Target, a DUF3168 domain-containing protein from Sphingomonadaceae: MMFADVAAEIALAFSGAGLGAYFDAEARWPGQPVTDDGGSIVTPGTPIVLPCSVQVDAVTEAMRGDADYRDRDVRLLVLRSTLGGDLDTDAVVQVLAGPHEGAWSLQSVSGDPMGVYWECRGRRA

Starting design, a minibinder of 91 residues: QSEKELMKAQKKVVRKSAKLLMDLVKEVEKAVGLNKKIKKLIKKFNKTYKRVLKADKMDKLKKEAIKLQKIMDRMVQEMYDHYNKVMAARQ

The predicted pose of the binder on its target:
Amino acid sequence: MMFADVAAEIALAFSGAGLGAYFDAEARWPGQPVTDDGGSIVTPGTPIVLPCSVQVDAVTEAMRGDADYRDRDVRLLVLRSTLGGDLDTDAVVQVLAGPHEGAWSLQSVSGDPMGVYWECRGRRA
Amino acid sequence: QSEKELMKAQKKVVRKSAKLLMDLVKEVEKAVGLNKKIKKLIKKFNKTYKRVLKADKMDKLKKEAIKLQKIMDRMVQEMYDHYNKVMAARQ
Repeated sequence: MMFADVAAEIALAFSGAGLGAYFDAEARWPGQPVTDDGGSIVTPGTPIVLPCSVQVDAVTEAMRGDADYRDRDVRLLVLRSTLGGDLDTDAVVQVLAGPHEGAWSLQSVSGDPMGVYWECRGRRA
Repeated sequence: QSEKELMKAQKKVVRKSAKLLMDLVKEVEKAVGLNKKIKKLIKKFNKTYKRVLKADKMDKLKKEAIKLQKIMDRMVQEMYDHYNKVMAARQ
């Protein structure tokens, strides 16, 4: 059974046609600075930026139960096939266009059982 | 291209995606059958699919396609869960 492949192919086909719920975005991680023995920054970090496709939706009931949940939190679905690496809470997701344009910090990140997307609880940065 | 020709091309993508999904539904049905939740989602899918194909304005087409994609995602997730549950019981 090709469940994950079918889900990803449909999402990419809709996105490529300018349809559906996925928008262009970037996952952005801050770089790690190099410091000397005294803690002074010798070399500033280089941010890592990876393109991806993301859907912004309402939070789940489980997310509403999180201790740090806030009323304006959203559910972000990042298509794994469009992101060239793993996603974690250190990243900020920059949505590049559409009604959810802007920077979203990630309060939680989990993988779905099919391996199709990263499910995230996002908050305006 | 004109807006009408773009919409025609977009509907062609929707038809191809719908076929891919329904082929998967057939494979799942043959392998493990379909539960009530999946059958209910298929009804919602068919209703929304018809609305996408009948849309005569871009705003309507885009709105219905968003709904359709979410239904299609849920269908694949529910079929995945059902398939694995039945296969685990067969071990």

The site centred on a largely nonpolar helical surface of the target, including Phe3, Val6, Ile10, Ala13, Phe14 and Ala17, with Glu9 alongside. It was bordered by a loop from Gly18 to Tyr22, a second loop carrying Pro113 and Met114, and the strand residues Gln55, Asp57 and Tyr117. The starting binder met this surface with its first and third helices.

Each variant carried a single swap and was compared with the incumbent, the best design up to that point. All structures and binding effects described here came from computation, and none was measured.

## Variant 1: Val76→Ile

Val76→Ile, in the binder's third helix, left predicted affinity essentially unchanged. Valine lay against target Phe3 and Met114, and isoleucine kept these partners while also reaching Val6 and Ala7. The nonpolar patch accommodated the extra carbon without evident benefit, and the starting design remained the incumbent.

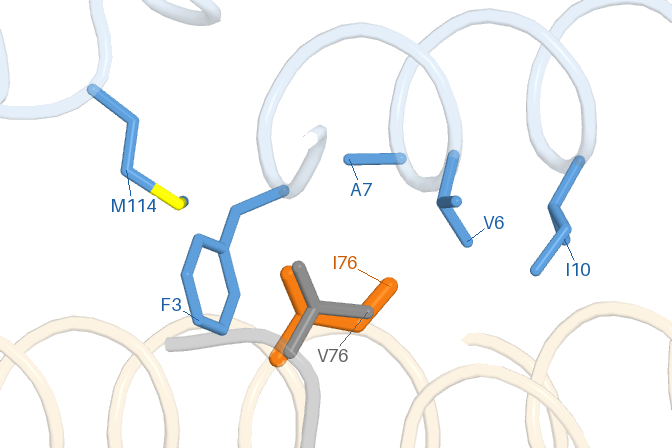
Val76→Ile beside target Phe3, Val6, Ala7, Ile10 and Met114, with the old side chain in gray, the new one in orange and target residues in blue. The close-ups each come from a single predicted structure, whose polar contacts are dashed; the text follows the consensus of the predictions, so the two can differ.

## Variant 2: Leu68→Trp

The predicted effect of Leu68→Trp, also in the third helix, was neutral. Leucine only grazed target Phe14, whereas tryptophan rested against it. Other contacts shifted: binder Val13 gained Phe14, for example, while binder Ser17, Leu20 and Ala65 lost target Phe14, Val6 and Leu19, respectively. Gains and losses may have cancelled, and the swap was not kept.

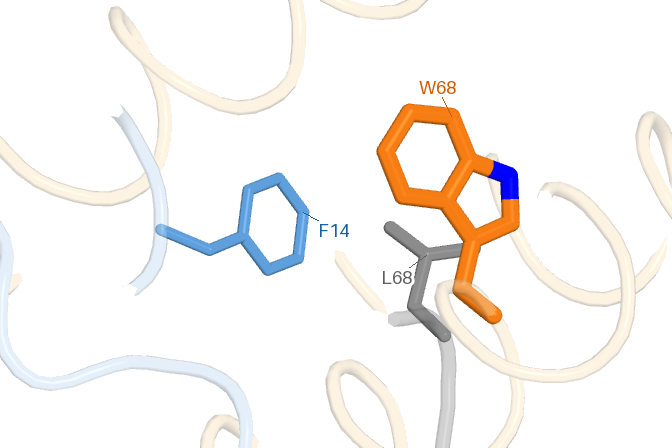
Leu68→Trp shown with target Phe14.

## Variant 3: Glu27→Asp

Glu27→Asp, in the first helix, made no appreciable difference to predicted affinity. Both acidic side chains touched target Met1 at the edge of the site. Shortening the residue thus preserved its contact and its charge, and the incumbent stood.

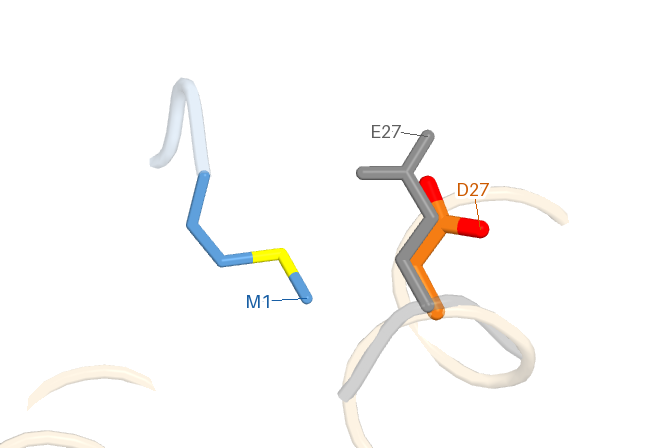
Glu27→Asp next to target Met1.

## Variant 4: Leu20→Arg

With Leu20→Arg in the first helix, predicted affinity stayed about level. Leucine lay against target Val6 and Glu9; arginine retained Val6 and formed a salt bridge with Glu9. Exposed charge pairs often yield little because both partners must shed water, which may have applied here. Leucine was retained.

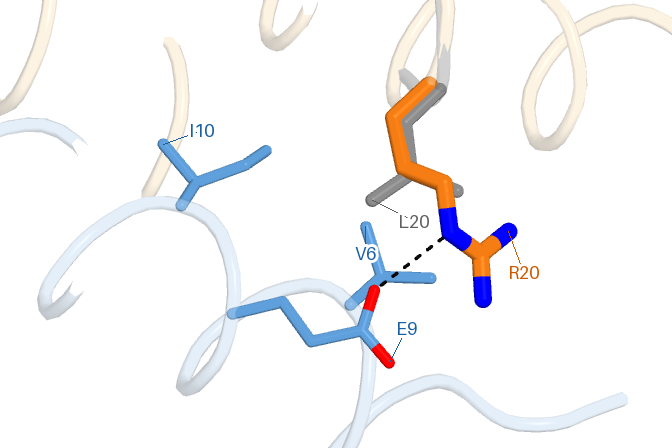
Leu20→Arg with target Val6, Glu9 and Ile10.

## Variant 5: Ser17→Gln

Ser17→Gln was expected neither to enhance nor to reduce affinity. In the first helix, serine faced target Ile10 and Phe14, and the longer glutamine added Ala13. Its amide found no hydrogen-bonding partner on this nonpolar stretch, and the swap was set aside.

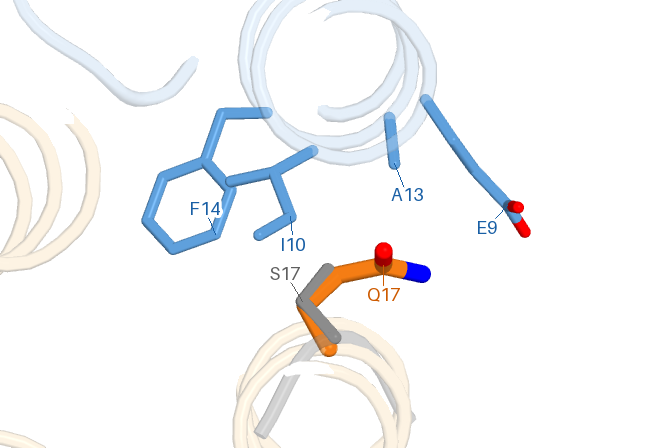
Ser17→Gln among target Glu9, Ile10, Ala13 and Phe14.

## Variant 6: Val28→Trp

Predicted affinity decreased with Val28→Trp, in the first helix. Both side chains contacted target Phe3, but with tryptophan present, binder Tyr80 and Tyr83 lost their contacts with that ring. A new hydrogen bond from binder Asp73 to target Tyr22 did not compensate. The bulky indole probably disturbed the group of side chains enclosing Phe3, and valine stayed.

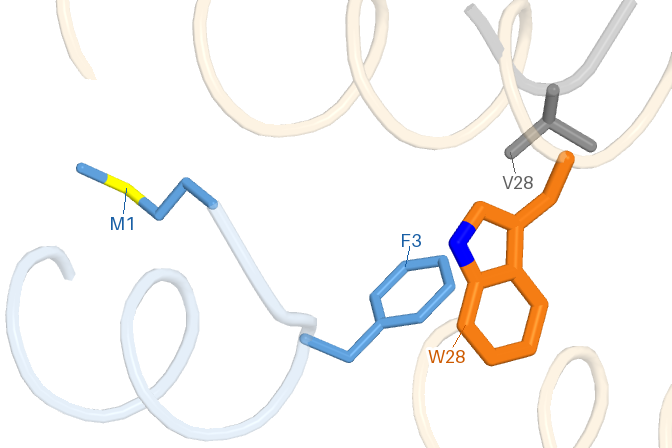
Val28→Trp near target Met1 and Phe3.

## Variant 7: Leu61→Ala

Leu61→Ala, in the third helix, had a negligible predicted effect. Leucine had only brushed target Leu19, and alanine made no lasting contact. Meanwhile, binder Gln69 exchanged its hydrogen bond to the backbone of target Ala21 for one to Gln55. Position 61 appeared to contribute little to the interface, and the incumbent was unchanged.

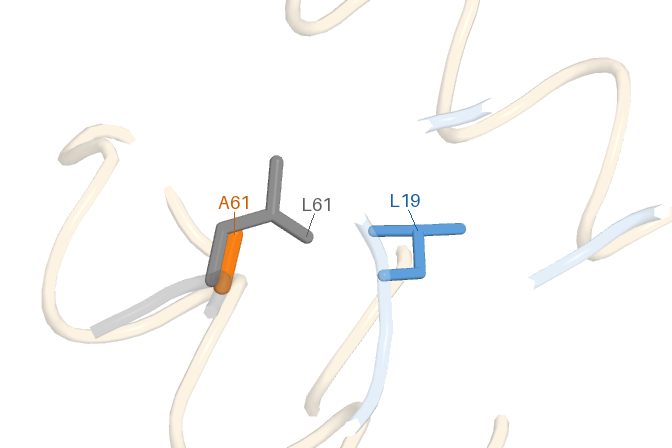
Leu61→Ala shown with target Leu19.

## Variant 8: Ser17→Trp

Ser17→Trp left predicted affinity much where it had been. Tryptophan kept serine's contact with target Ile10, gave up Phe14 and reached Glu9 and Ala13, while binder Leu20 lost Glu9. The large ring seemed to redistribute contacts along the target helix without improving the fit, so it was not adopted.

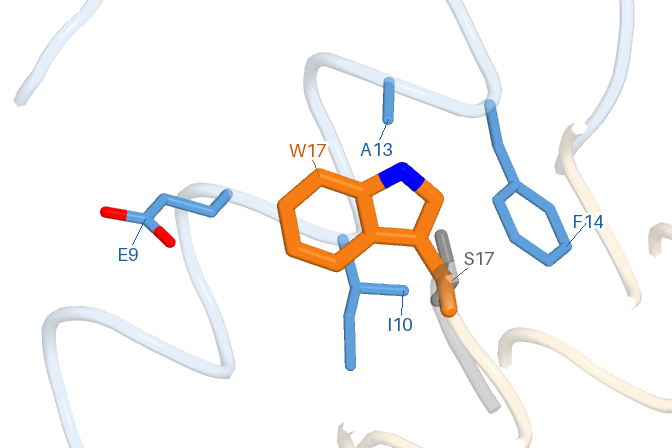
Ser17→Trp with target Glu9, Ile10, Ala13 and Phe14.

## Variant 9: Gln69→Leu

Predicted affinity increased with Gln69→Leu, in the third helix. Glutamine had lain against target Phe14, Gly20 and Tyr22 and donated a hydrogen bond to the Ala21 backbone. Leucine kept the packing but could not form that bond, and binder Tyr80 also lost its hydrogen bond to the backbone of target Pro113.

A plausible reading was that a position flanked by aromatic rings suited a hydrocarbon better than an amide, which is costly to remove from water. This variant became the incumbent.

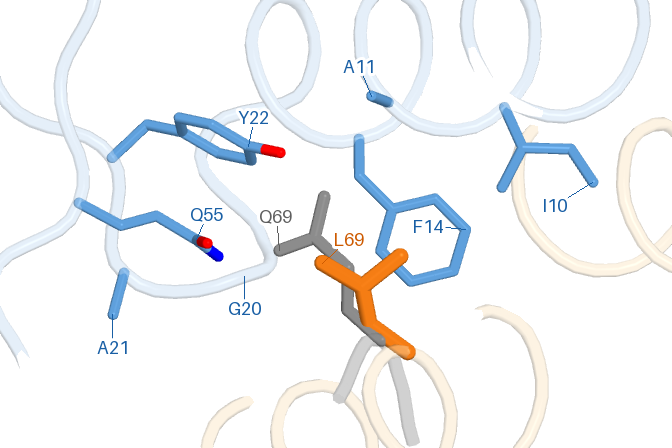
Gln69→Leu amid target Ile10, Ala11, Phe14, Gly20, Ala21, Tyr22 and Gln55.

## Variant 10: Val76→Ile with Leu69 present

Applied to the new incumbent, Val76→Ile again had a neutral predicted effect. As before, isoleucine added target Val6 and Ala7 to valine's contacts with Phe3 and Met114. Either branched side chain apparently served this patch, and valine was kept.

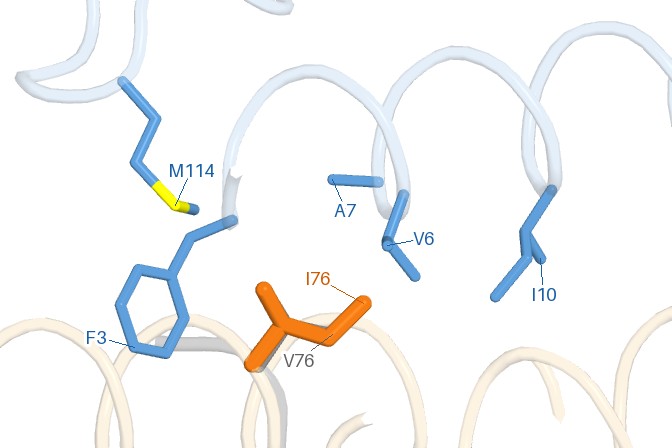
Val76→Ile in the Leu69 background, with target Phe3, Val6, Ala7, Ile10 and Met114.

## Variant 11: Lys30→Gly

No clear change in predicted affinity followed Lys30→Gly. Neither residue made a persistent contact with the target from this position in the first helix. Glycine generally destabilizes helices, but no such cost was apparent in the comparison. The incumbent kept its lysine.

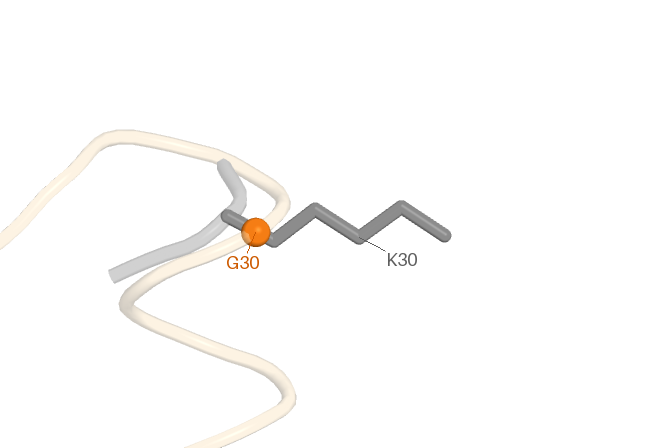
Lys30→Gly, with no target residue near enough to be drawn.

## Variant 12: Gln10→Ala

Gln10→Ala, in the first helix, was expected to leave affinity roughly unaltered. Glutamine hydrogen-bonded to the backbone of target Ala17 and touched Leu19, whereas alanine retained only Leu19. The bond therefore seemed dispensable, perhaps because water could replace it at the rim of the site. The swap was not carried forward.

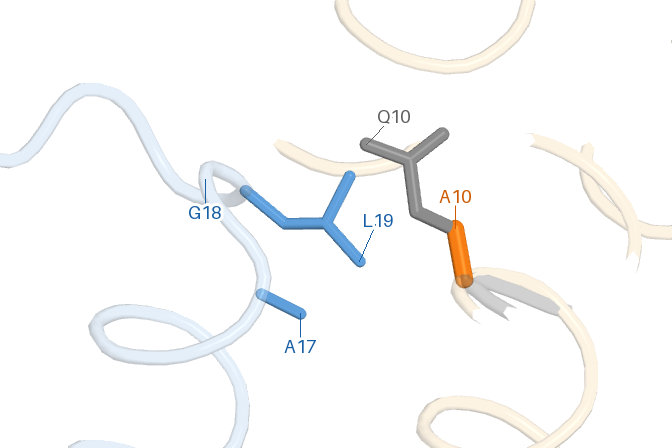
Gln10→Ala beside target Ala17, Gly18 and Leu19.

## Variant 13: Ser17→Ala

Predicted affinity held steady with Ser17→Ala. Alanine touched target Ile10 and Phe14 just as serine had, suggesting that the hydroxyl added little. Together with the glutamine and tryptophan variants, this indicated a position tolerant of very different sizes and polarities. Serine remained in place.

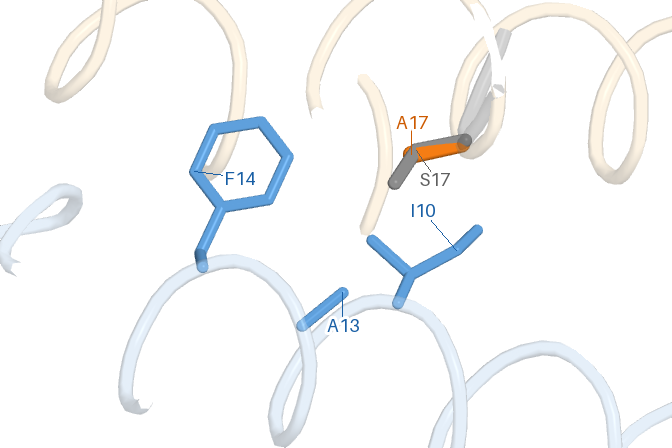
Ser17→Ala with target Ile10, Ala13 and Phe14.

## Variant 14: Leu24→Tyr

The predicted effect of Leu24→Tyr, in the first helix, was negative. Tyrosine preserved leucine's contacts with target Phe3 and Val6, added Met2, and hydrogen-bonded to the backbone of Met2 and Phe3. These gains did not explain the outcome. Fitting a rigid ring and a polar hydroxyl beside Phe3 may have cost more than the bonds returned, and the swap was discarded.

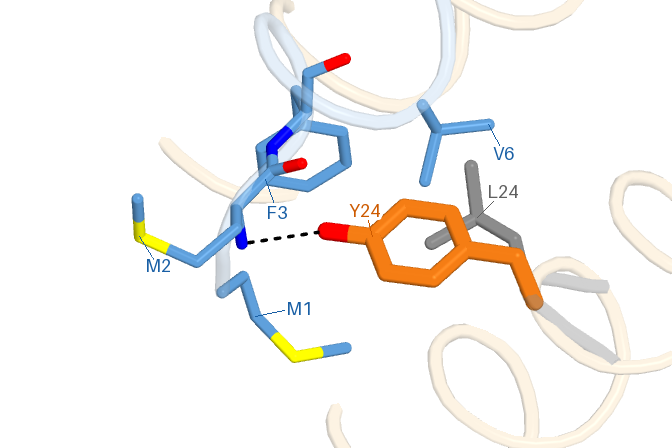
Leu24→Tyr near target Met1, Met2, Phe3 and Val6.

## Variant 15: Leu68→Trp with Leu69 present

In this background, Leu68→Trp once more left predicted affinity about the same. Tryptophan turned a marginal contact with target Phe14 into packing against both Ile10 and Phe14. Binder Val13 and Val14 gained Phe14 and binder Leu20 gained Ile10, but binder Leu69 lost target Gly20 and Met72 lost Phe14. The ring again seemed to trade some contacts for others, and the incumbent stood.

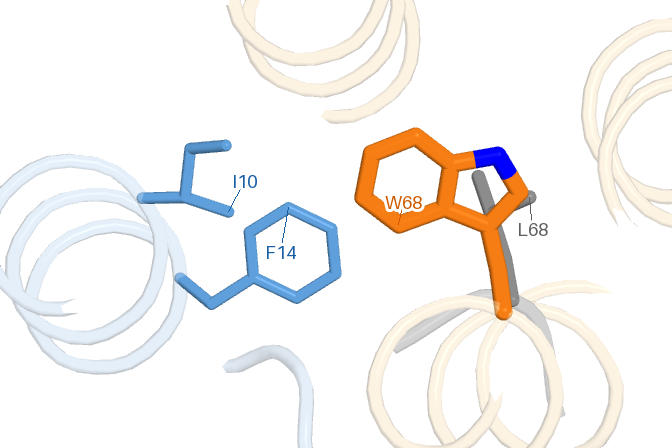
Leu68→Trp in the Leu69 background, with target Ile10 and Phe14.

## Variant 16: Asp73→Glu

Asp73→Glu, in the third helix, was expected to enhance affinity. Aspartate had no stable contact with the target, whereas glutamate hydrogen-bonded to target Tyr117 and lay against it. Since the charge was conserved, the benefit most likely came from the extra methylene, which brought the carboxylate within reach of the tyrosine. Although binder Leu69 lost contact with target Gly20, this variant, carrying Leu69 and Glu73, became the incumbent.

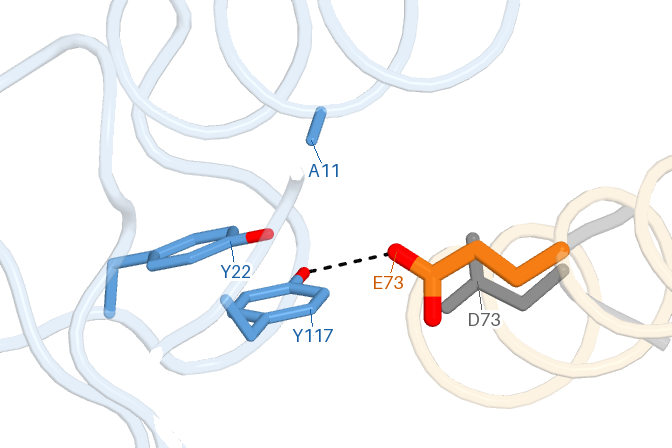
Asp73→Glu with target Ala11, Tyr22 and Tyr117.

## Variant 17: Ile66→Ala

Ile66→Ala, in the third helix, had a positive predicted effect. Isoleucine had contacted target Gly20 and Ala21; alanine touched only Gly20, and binder Lys70 gained a hydrogen bond to target Gln55. Removing a branched side chain may have let the helix settle more comfortably against the loop, and alanine also favors helical structure. The swap was retained.

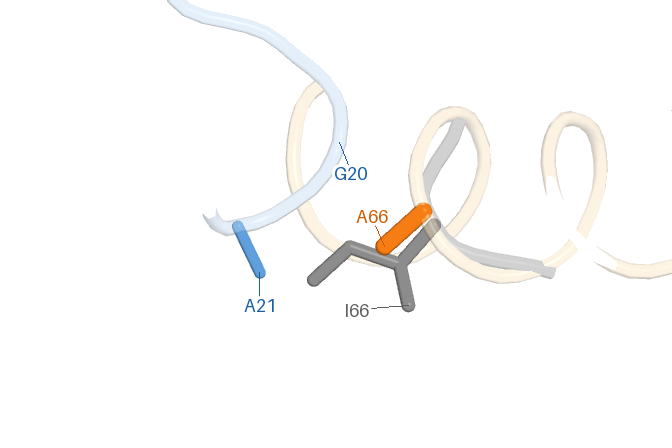
Ile66→Ala beside target Gly20 and Ala21.

## The resulting design

The best design combined Gln69→Leu, Asp73→Glu and Ile66→Ala, all in the third helix. Its predicted affinity was far above that of the starting design, and its interface was modelled with confidence.

Its sequence was: QSEKELMKAQKKVVRKSAKLLMDLVKEVEKAVGLNKKIKKLIKKFNKTYKRVLKADKMDKLKKEAAKLLKIMERMVQEMYDHYNKVMAARQ

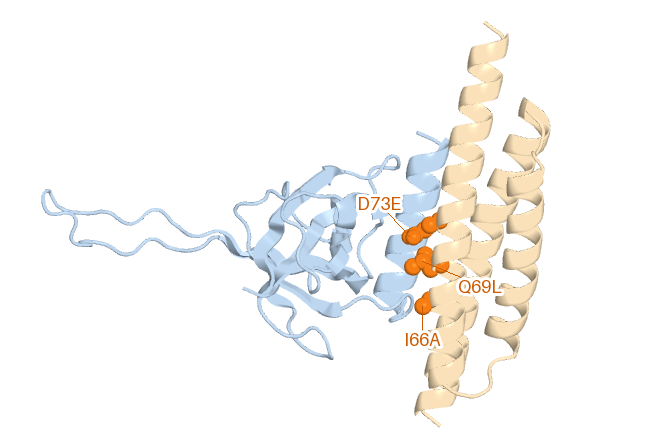
The whole final complex, with the target in pale blue, the binder in pale orange and the side chains that differ from the start as orange spheres.

## What the predictions favored

The modelled interface rested on nonpolar packing around target Phe3 and Phe14. Binder Leu24, Val28, Val76, Met79, Tyr80 and Tyr83 enclosed Phe3, while binder Val14, Ser17, Leu69 and Met72 met Phe14. Beside Phe3, the predictions favored keeping aliphatic residues at positions 24 and 28, where the larger aromatics tried reduced predicted affinity, and accepted valine or isoleucine at 76. Several of these residues, including Met72, Met79 and both tyrosines, were never varied, so their importance was inferred from contacts alone.

Along the third helix, the predictions favored a small residue at 66 against target Gly20, hydrophobic leucine at 69 by target Phe14 and Tyr22, and an acid at 73 long enough to reach target Tyr117. Binder Lys70, also unvaried, completed this polar border by pairing with target Asp57 and Gln55.

Binder positions 10, 17, 20, 27, 30, 61 and 68 tolerated the swaps tried without predicted gain. Overall, the predictions argued against crowding target Phe3 and against adding bulk or polar bonds for their own sake, and favored side chains whose length and polarity matched the surface directly opposite.